Single and combined mutations in a nanobody directed at the SUMO-conjugating enzyme UBC9

The target is the SUMO-conjugating enzyme UBC9 from Pancrustacea, and the binder is a nanobody. Residues are numbered sequentially along each chain, not by an antibody scheme.

Target sequence: MNWECAIPGKKGTPWEGGSYKLRMIFKDDYPSSPPKCKFEPPLFHPNVYPSGTVCLSLLDEDKDWRPAITIKQILLGIQDLLNEPNIKDPAQAEAYTIYCQNRLEYEKRVRAQARAMAATE
Starting binder sequence, the first template: DVQLVESGGGLVNPGGSLRLSCAASGRTSSASIMGWFRQAPGKEREFVVAITYGGRTYDAVSLEGRFTISRDNAKNTVYLQINSLRPEDTAVYYCASSEIFIKELYSRPSFYDYWGQGTLVTVSS

Structure prediction before any mutation:
């Protein structure tokens, strides 16, 4: 089961203005297992794999996943993650390296991405 | 947090037109989707139309295109143009919003987090 979602960038952050399209993929045993969440296209973000898959402990059944977590809680959690990267769990080298070494360049890249992914639909 | 205020309801003759407004204020002024629902006496709340922040519209097929939604993002306001009004359009019209858009759920009242108090539209001869 697949759901097509869009997450807006929070107002007041470099993500503002972007609408980040994401597919939620549910297994047959949901809610026992978390959904897999993939940005399509993949995002420039330290906790997003090159495949687009979101790396978040909330979405890991061996970590913080609980069956009572709702779909909206997942999506709002991912929205929070956009501007609050977890440097302990890097999922892509490019965004992670730039985030750690040059915050001005990181924010420039994020703002450019927000413009490229501006809400058109 | 978010407040939605509908206006523009009233008494109108069959075949007439009416324009409703919904002004949003508060924290989530940039809702990903805003919609109109209606509830006739003794019936459940039903989907009418919705519009995304980007301007994509969705309408209930049963309403035959008589209901048109538009959005002014600078004013955080959506408008509902109702044409060719019929007595069965008599209902309380509600504005609703959600910060998150889910394509499979936009027509469901339970998907929306914030609701206005409604504005009454009465169609009579």
């Amino acid at each position: 089961m697949n759901w097509e979602c869009a997450i807006p960038g929070k107002k007041g952050t470099p993500w503002e203005g972007g609408s980040y399209k994401l597919r939620m993929i549910f297994k047959d045993d949901y809610p026992s297992s978390p959904p897999k969440c993939k940005f399509e296209p993949p995002l420039f973000h330290p906790n997003v794999y090159p495949s687009g898959t979101v790396c978040l402990s909330l979405l890991d059944e061996d970590k913080d996943w609980r069956p009572a977590i709702t779909i909206k809680q997942i999506l709002l959690g991912i929205q929070d993650l956009l501007n609050e990267p977890n440097i302990k769990d890097p999922a892509q080298a490019e965004a992670y390296t730039i985030y750690c070494q040059n915050r001005l360049e990181y924010e420039k890249r994020v703002r450019a991405q927000a413009r490229a992914m501006a809400a058109t639909e | 947090d978010v407040q939605l205020v509908e206006s523009g309801g009233g008494l109108v003759n069959p075949g007439g037109s009416l324009r409703l407004s919904c002004a949003a204020s508060g924290r989530t002024s940039s809702a990903s989707i805003m919609g109109w629902f209606r509830q006739a006496p003794g019936k459940e709340r039903e989907f009418v139309v919705a519009i995304t922040y980007g301007g994509r519209t969705y309408d209930a097929v049963s309403l035959e295109g008589r209901f048109t939604i538009s959005r002014d993002n600078a004013k955080n306001t959506v408008y509902l143009q109702i044409n060719s009004l019929r007595p069965e359009d008599t209902a309380v019209y509600y504005c609703a919003s959600s910060e998150i858009f889910i394509k499979e759920l936009y027509s469901r009242p339970s998907f929306y987090d914030y609701w206005g108090q409604g504005t009454l539209v009465t169609v009579s001869s």

Every structure and every outcome described here is computed; none has been measured.

1. The first variant carries Y106->R in CDR3 of the binder. In the template, Y106 has no lasting contact with the target. The mutation is predicted to stabilize the complex, and R106 is carried into the template. The new arginine makes no lasting contact either, and elsewhere binder T52 loses its contacts with target E121 and binder S98 its hydrogen bond to target K72. The contacts therefore do not explain the gain.

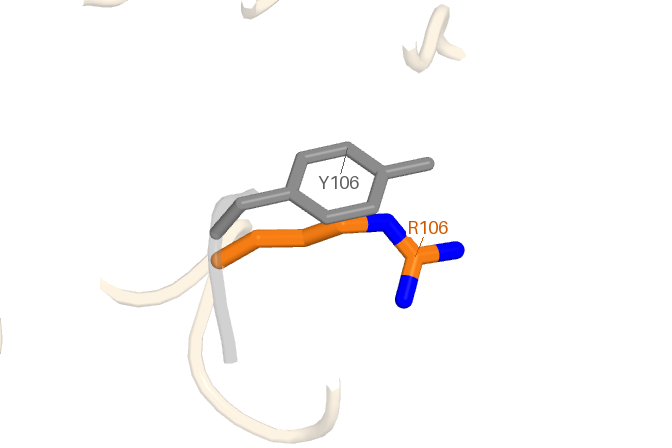
Close-up of Y106->R, with the old side chain in gray and the new one in orange; no target residue (blue in these views) is close enough to be drawn. The close-ups each come from a single predicted structure, whose polar contacts are dashed; the description keeps to bonds found in a majority of the models.

2. L105->F changes a CDR3 leucine whose side chain rests against target W3. The variant ranks far worse than the template, which stays unchanged. The model no longer places the binder reliably, so no contacts can be assigned to F105. Leucine and phenylalanine are both hydrophobic, so the likelier problem is size: the bulkier aromatic ring may not fit where leucine does.

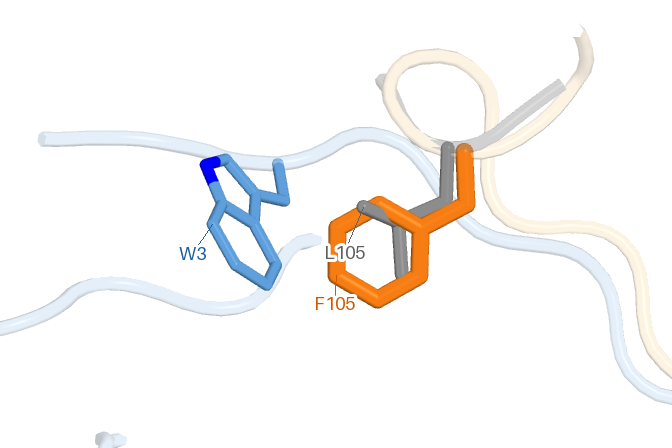
Close-up of L105->F beside target W3.

3. R56->K + E104->D + D113->S combines one CDR2 mutation with two in CDR3. In the template, R56 forms a salt bridge with target E4, E104 lies against W3 while its side chain hydrogen-bonds to the backbone of E4, and D113 forms a salt bridge with K72. Together the mutations are predicted to destabilize the complex severely, and none is kept. No dependable pose remains. D113->S removes a negative charge that pairs with K72, which may contribute, but the variant cannot separate the three effects.

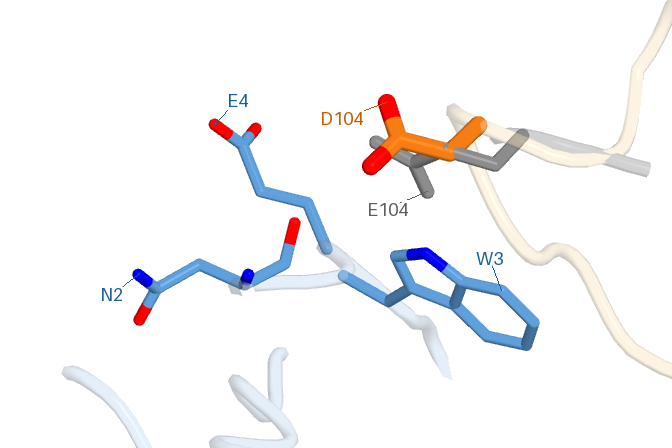
Close-up of the E104->D mutation, with target N2, W3 and E4.

4. F111->Y adds a hydroxyl group to a CDR3 ring. F111 sits by target K72, to which its backbone hydrogen-bonds. The mutation is predicted to boost binding by a large margin, and Y111 joins the template. The backbone hydrogen bond persists, and the neighboring binder residue F101 gains contact with target C5. The added polarity may suit the surroundings of a charged lysine better, although no new hydrogen bond from the tyrosine side chain appears to confirm this.

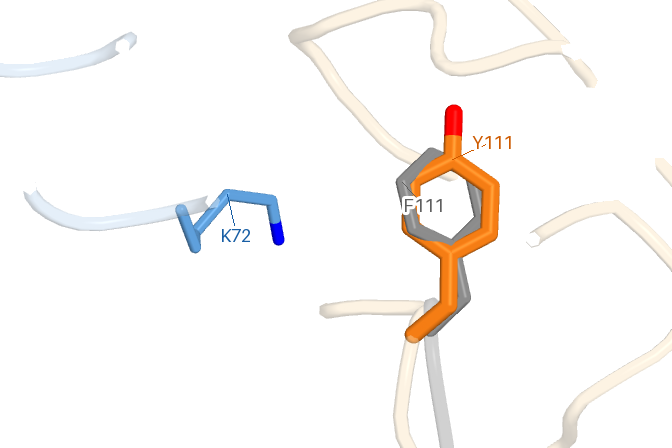
Close-up of F111->Y beside target K72.

5. E104->H tests the CDR3 glutamate by itself. E104 covers target W3 and its side chain hydrogen-bonds to the backbone of E4. The variant ranks worse than the template, a plain loss but not a collapse, and E104 is retained. H104 still lies against W3, but the hydrogen bond to E4 is gone. Losing that polar contact while keeping the tryptophan contact is a plausible reason for the result.

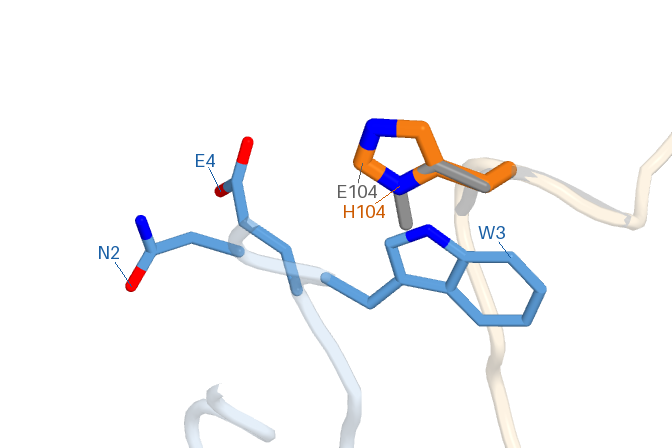
Close-up of E104->H, with target N2, W3 and E4.

6. Y58->F + S98->D + S107->G spans CDR2 and CDR3. Y58 and S107 have no lasting target contact, and S98 only grazes K72. The combination is predicted to stabilize the complex, and all three mutations enter the template. D98 now forms a salt bridge with K72, while F58 and G107 remain without lasting contacts. Binder R27 also comes near target K11, a pairing of like charges. The new salt bridge is the most visible candidate for the improvement, but the three mutations are not tested apart.

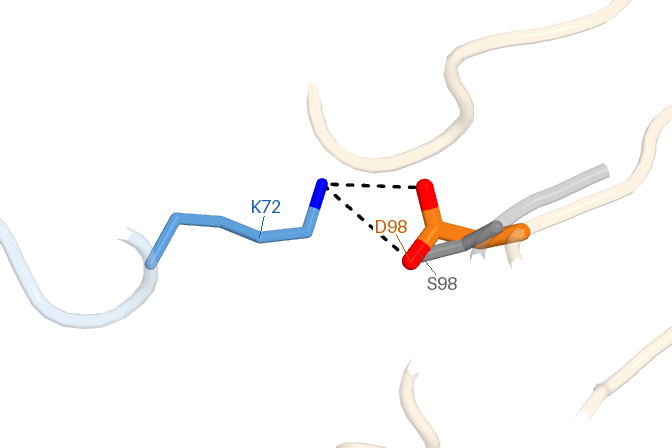
Close-up of the S98->D mutation beside target K72.

7. G54->L + G55->D + E104->Y alters two CDR2 glycines and the CDR3 glutamate. The glycines lie at the fringe of the interface, lightly touching target E121, whereas E104 contacts W3 and hydrogen-bonds to the E4 backbone. The variant ranks far worse, and the template stands. The binder has no reliable placement from which to read new contacts. D55 would bring a negative charge toward the negative E121, one possible penalty among three untested separately.

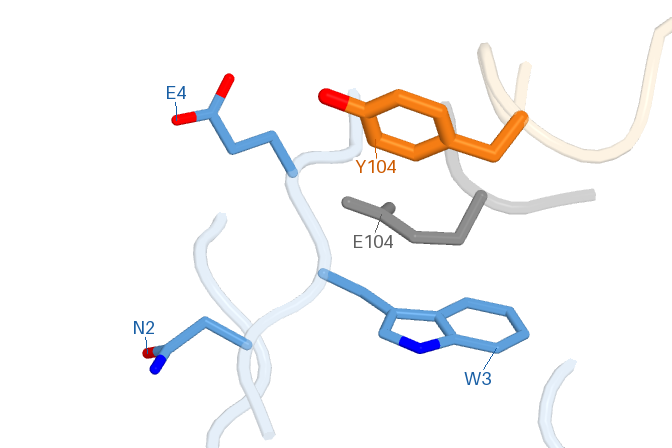
Close-up of the E104->Y mutation, with target N2, W3 and E4.

8. S29->V + I102->H + E104->F touches CDR1 and CDR3. S29 sits against target P8; I102 is buried against W3, C5 and L75; E104 contacts W3 and hydrogen-bonds to the E4 backbone. The set is predicted to diminish binding drastically and is discarded. The expected pose is lost. Histidine is more polar than isoleucine and may be poorly suited to the hydrophobic surroundings of I102, though the blame cannot be assigned to one mutation.

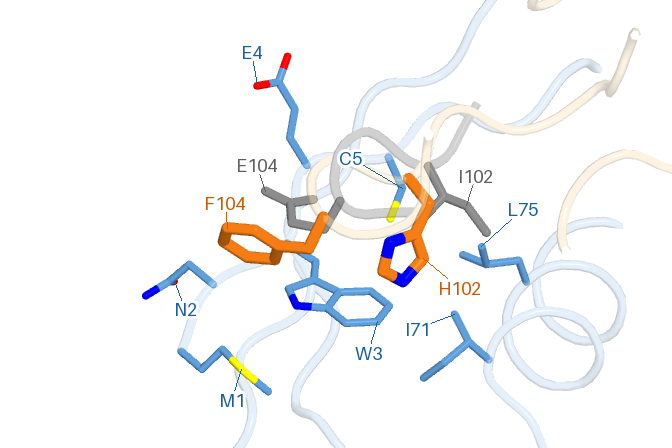
Close-up of I102->H and E104->F, with the variant laid onto the earlier design's pose near target W3, E4, C5, I71 and L75.

9. R27->K + S30->T + E104->Y again joins CDR1 to CDR3. R27 lies along target K11 despite the like charges and forms a salt bridge with E16. The S30 side chain hydrogen-bonds to the backbone of G17 and G18, and E104 keeps its contacts with W3 and E4. The variant ranks far worse, so the template is unchanged. No trustworthy interface is predicted. Lysine preserves the positive charge and threonine the hydroxyl, so E104->Y, which removes a negative charge, is the more drastic exchange and the likelier cause, without being proven so.

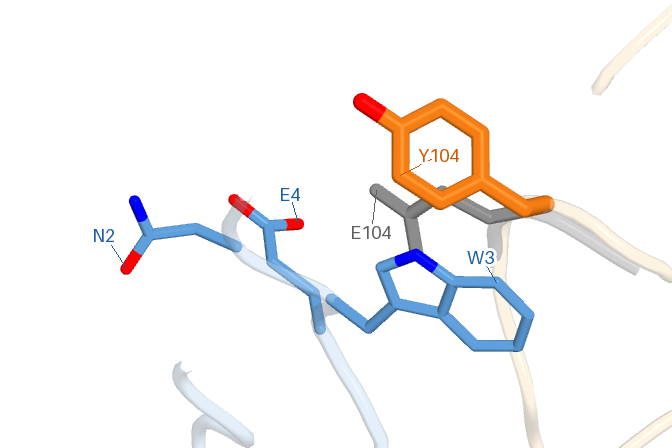
Close-up of the E104->Y mutation, with target N2, W3 and E4.

10. I102->F places a larger hydrophobic residue at the CDR3 position that meets target W3, C5 and L75. This mutation, on its own, is predicted to destabilize the complex strongly, and I102 stays. F102 has no dependable pose. Hydrophobic character is preserved, so the probable difficulty is the size and flatness of the ring where the smaller, branched isoleucine is accommodated.

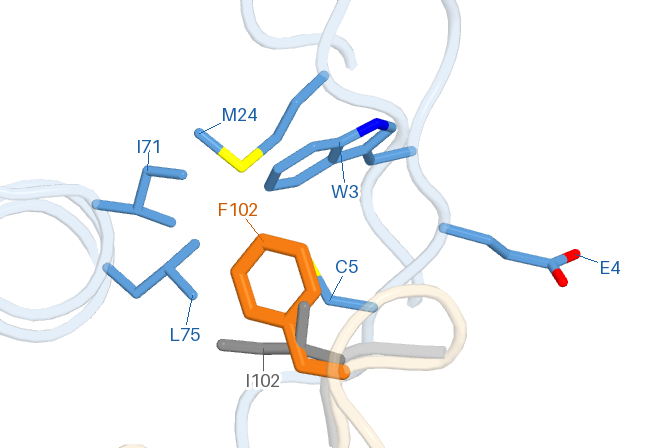
Close-up of I102->F, with target W3, E4, C5, M24, I71 and L75.

11. A31->P changes a small CDR1 residue that touches target A6, I7 and P8. The variant ranks about level with the template, and A31 is kept. P31 has no lasting contact with the target, and R27 is no longer close to K11. Giving up the alanine contacts thus carries little predicted cost, perhaps because so small a side chain contributes little there.

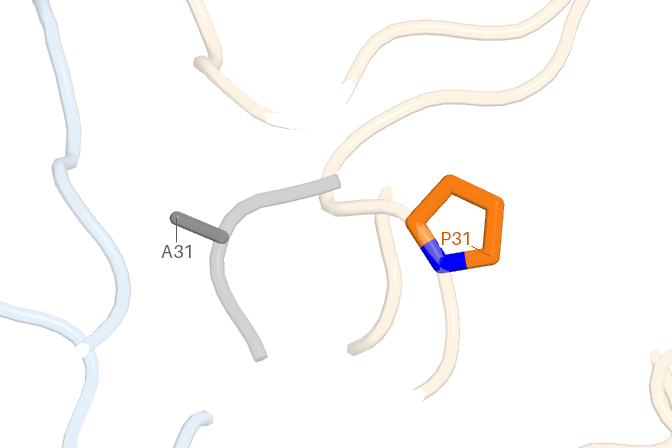
Close-up of A31->P, with the old binder laid onto the new pose; no target residue is close enough to be drawn.

12. A31->L puts a larger, flexible hydrophobic side chain at the same CDR1 position, again replacing the alanine contacts with A6, I7 and P8. Predicted binding is essentially unchanged, and the template keeps A31. L31 settles into no lasting target contact, and the approach of R27 to K11 is again lost. Extra hydrophobic bulk evidently does not guarantee extra contact here.

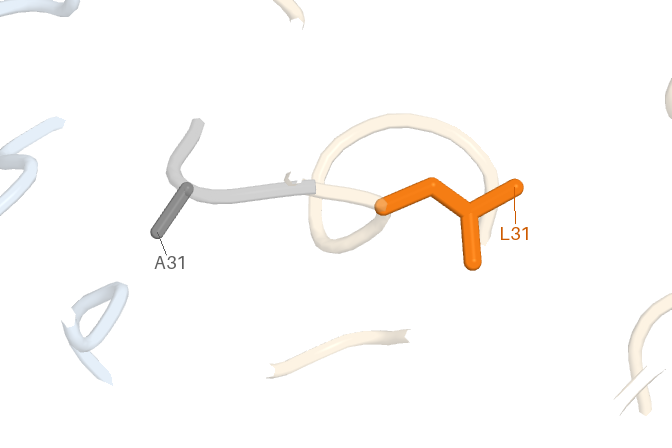
Close-up of A31->L, with the old binder laid onto the new pose; no target residue is close enough to be drawn.

13. F101->H + K103->R + L105->M changes three CDR3 residues. F101 covers target E4, C5 and A6 and pairs with A6 backbone to backbone. K103 pairs with E4 in the same way and also forms a salt bridge with it, and L105 rests on W3. The combination is predicted to destabilize the complex severely, and the template is retained. The model offers no credible pose. K103->R keeps the positive charge, whereas F101->H gives up hydrophobic surface, a possible but unisolated cause.

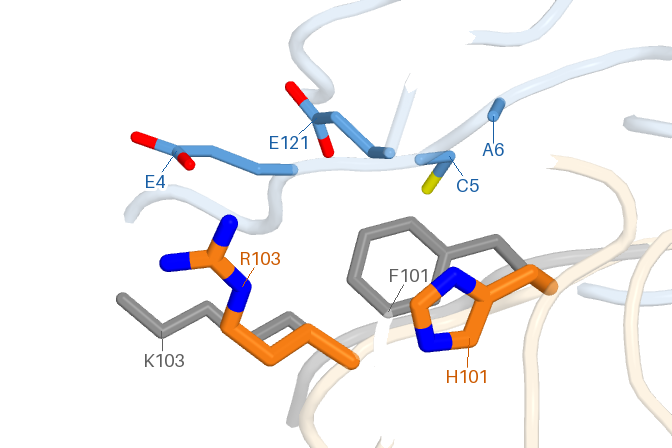
Close-up of F101->H and K103->R, with target E4, C5, A6 and E121.

14. A31->M + E104->R + L105->I pairs a CDR1 mutation with two in CDR3. A31 touches A6, I7 and P8; E104 contacts W3 and hydrogen-bonds to the E4 backbone; L105 lies on W3. The variant ranks far worse and is not carried forward. Its interface cannot be placed with confidence. E104->R reverses the charge and enlarges the side chain, making it a reasonable suspect, but L105->I cannot be excluded.

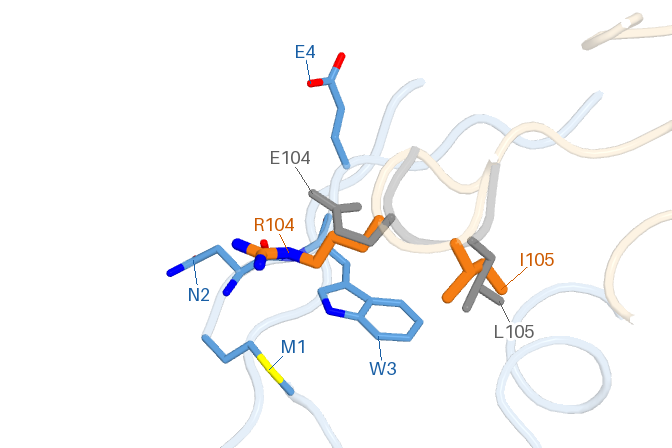
Close-up of E104->R and L105->I, with the variant laid onto the earlier design's pose near target M1, N2, W3 and E4.

15. S30->L + F101->E + I102->M affects CDR1 and CDR3. The S30 side chain hydrogen-bonds to the backbone of G17 and G18, F101 covers E4, C5 and A6, and I102 fits against W3, C5 and L75. Binding is predicted to diminish greatly, and the template remains as it is. No firm contacts survive in the model. F101->E would replace a hydrophobic ring with a negative charge near the negative E4, a likely liability, though all three mutations alter contacting residues.

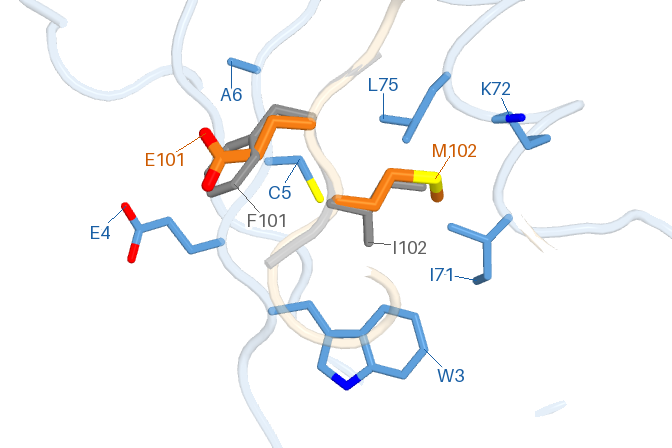
Close-up of F101->E and I102->M, with the variant laid onto the earlier design's pose near target W3, E4, C5, A6, I71, K72 and L75.

16. E104->D shortens the CDR3 glutamate while preserving its charge. E104 lies against W3 and its side chain hydrogen-bonds to the backbone of E4. This single mutation ranks far worse than the template, and E104 is kept. D104 has no reliable pose. Since the charge is the same, the shorter reach of aspartate is the likely reason.

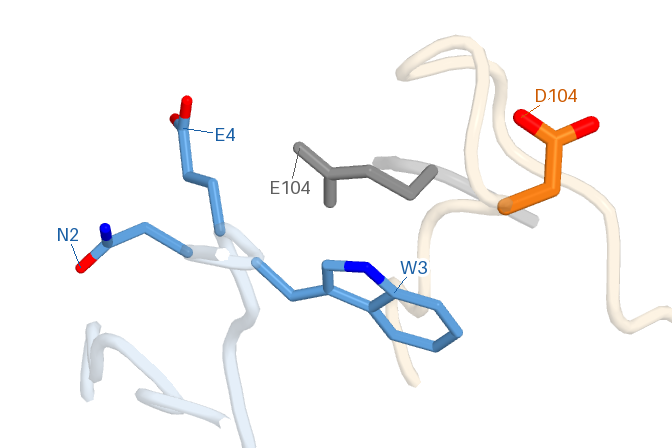
Close-up of E104->D, with the variant laid onto the earlier design's pose near target N2, W3 and E4.

The best design overall is the template formed in paragraph 6, which combines Y106->R, F111->Y, Y58->F, S98->D and S107->G. It ranks far better than the starting binder, and its interface is predicted with confidence.

Best binder sequence: DVQLVESGGGLVNPGGSLRLSCAASGRTSSASIMGWFRQAPGKEREFVVAITYGGRTFDAVSLEGRFTISRDNAKNTVYLQINSLRPEDTAVYYCASDEIFIKELRGRPSYYDYWGQGTLVTVSS

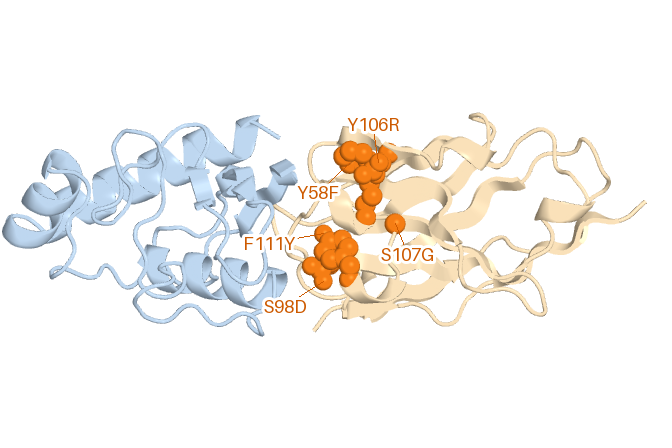
The whole final complex, with the target in pale blue, the binder in pale orange and the side chains that differ from the start shown as orange spheres.

What the predictions favor against this target is a closely fitted CDR3. Binder I100, F101, I102 and L105 present hydrophobic side chains to target W3, C5, A6, L75 and L76. Positions 102 and 105 appear to need the right shape as well as hydrophobicity, since phenylalanine alone fails at each. Polar or charged replacements at 101 appear only in failed combinations, so avoiding them is prudent rather than established.

Position 104 is the most thoroughly tested. It favors glutamate, which reaches the E4 backbone while covering W3; aspartate and histidine each rank worse alone, and the larger aromatic residues and arginine occur only in failing sets. Next to it, K103 supplies a positive charge for E4, as does R56 in CDR2.

Target K72 favors negative charge nearby, provided by D113 and D98, although the benefit of D98 is not isolated. Tyrosine is clearly preferred to phenylalanine at 111, and arginine to tyrosine at 106, the latter without a visible contact to explain it. In CDR1, R27 pairs with E16 and S30 with the backbone of G17 and G18; both are best left alone, though neither is tested singly. Position 31 is more forgiving, tolerating proline or leucine without gain. The safest course is to preserve the CDR3 contacts and seek improvements around them.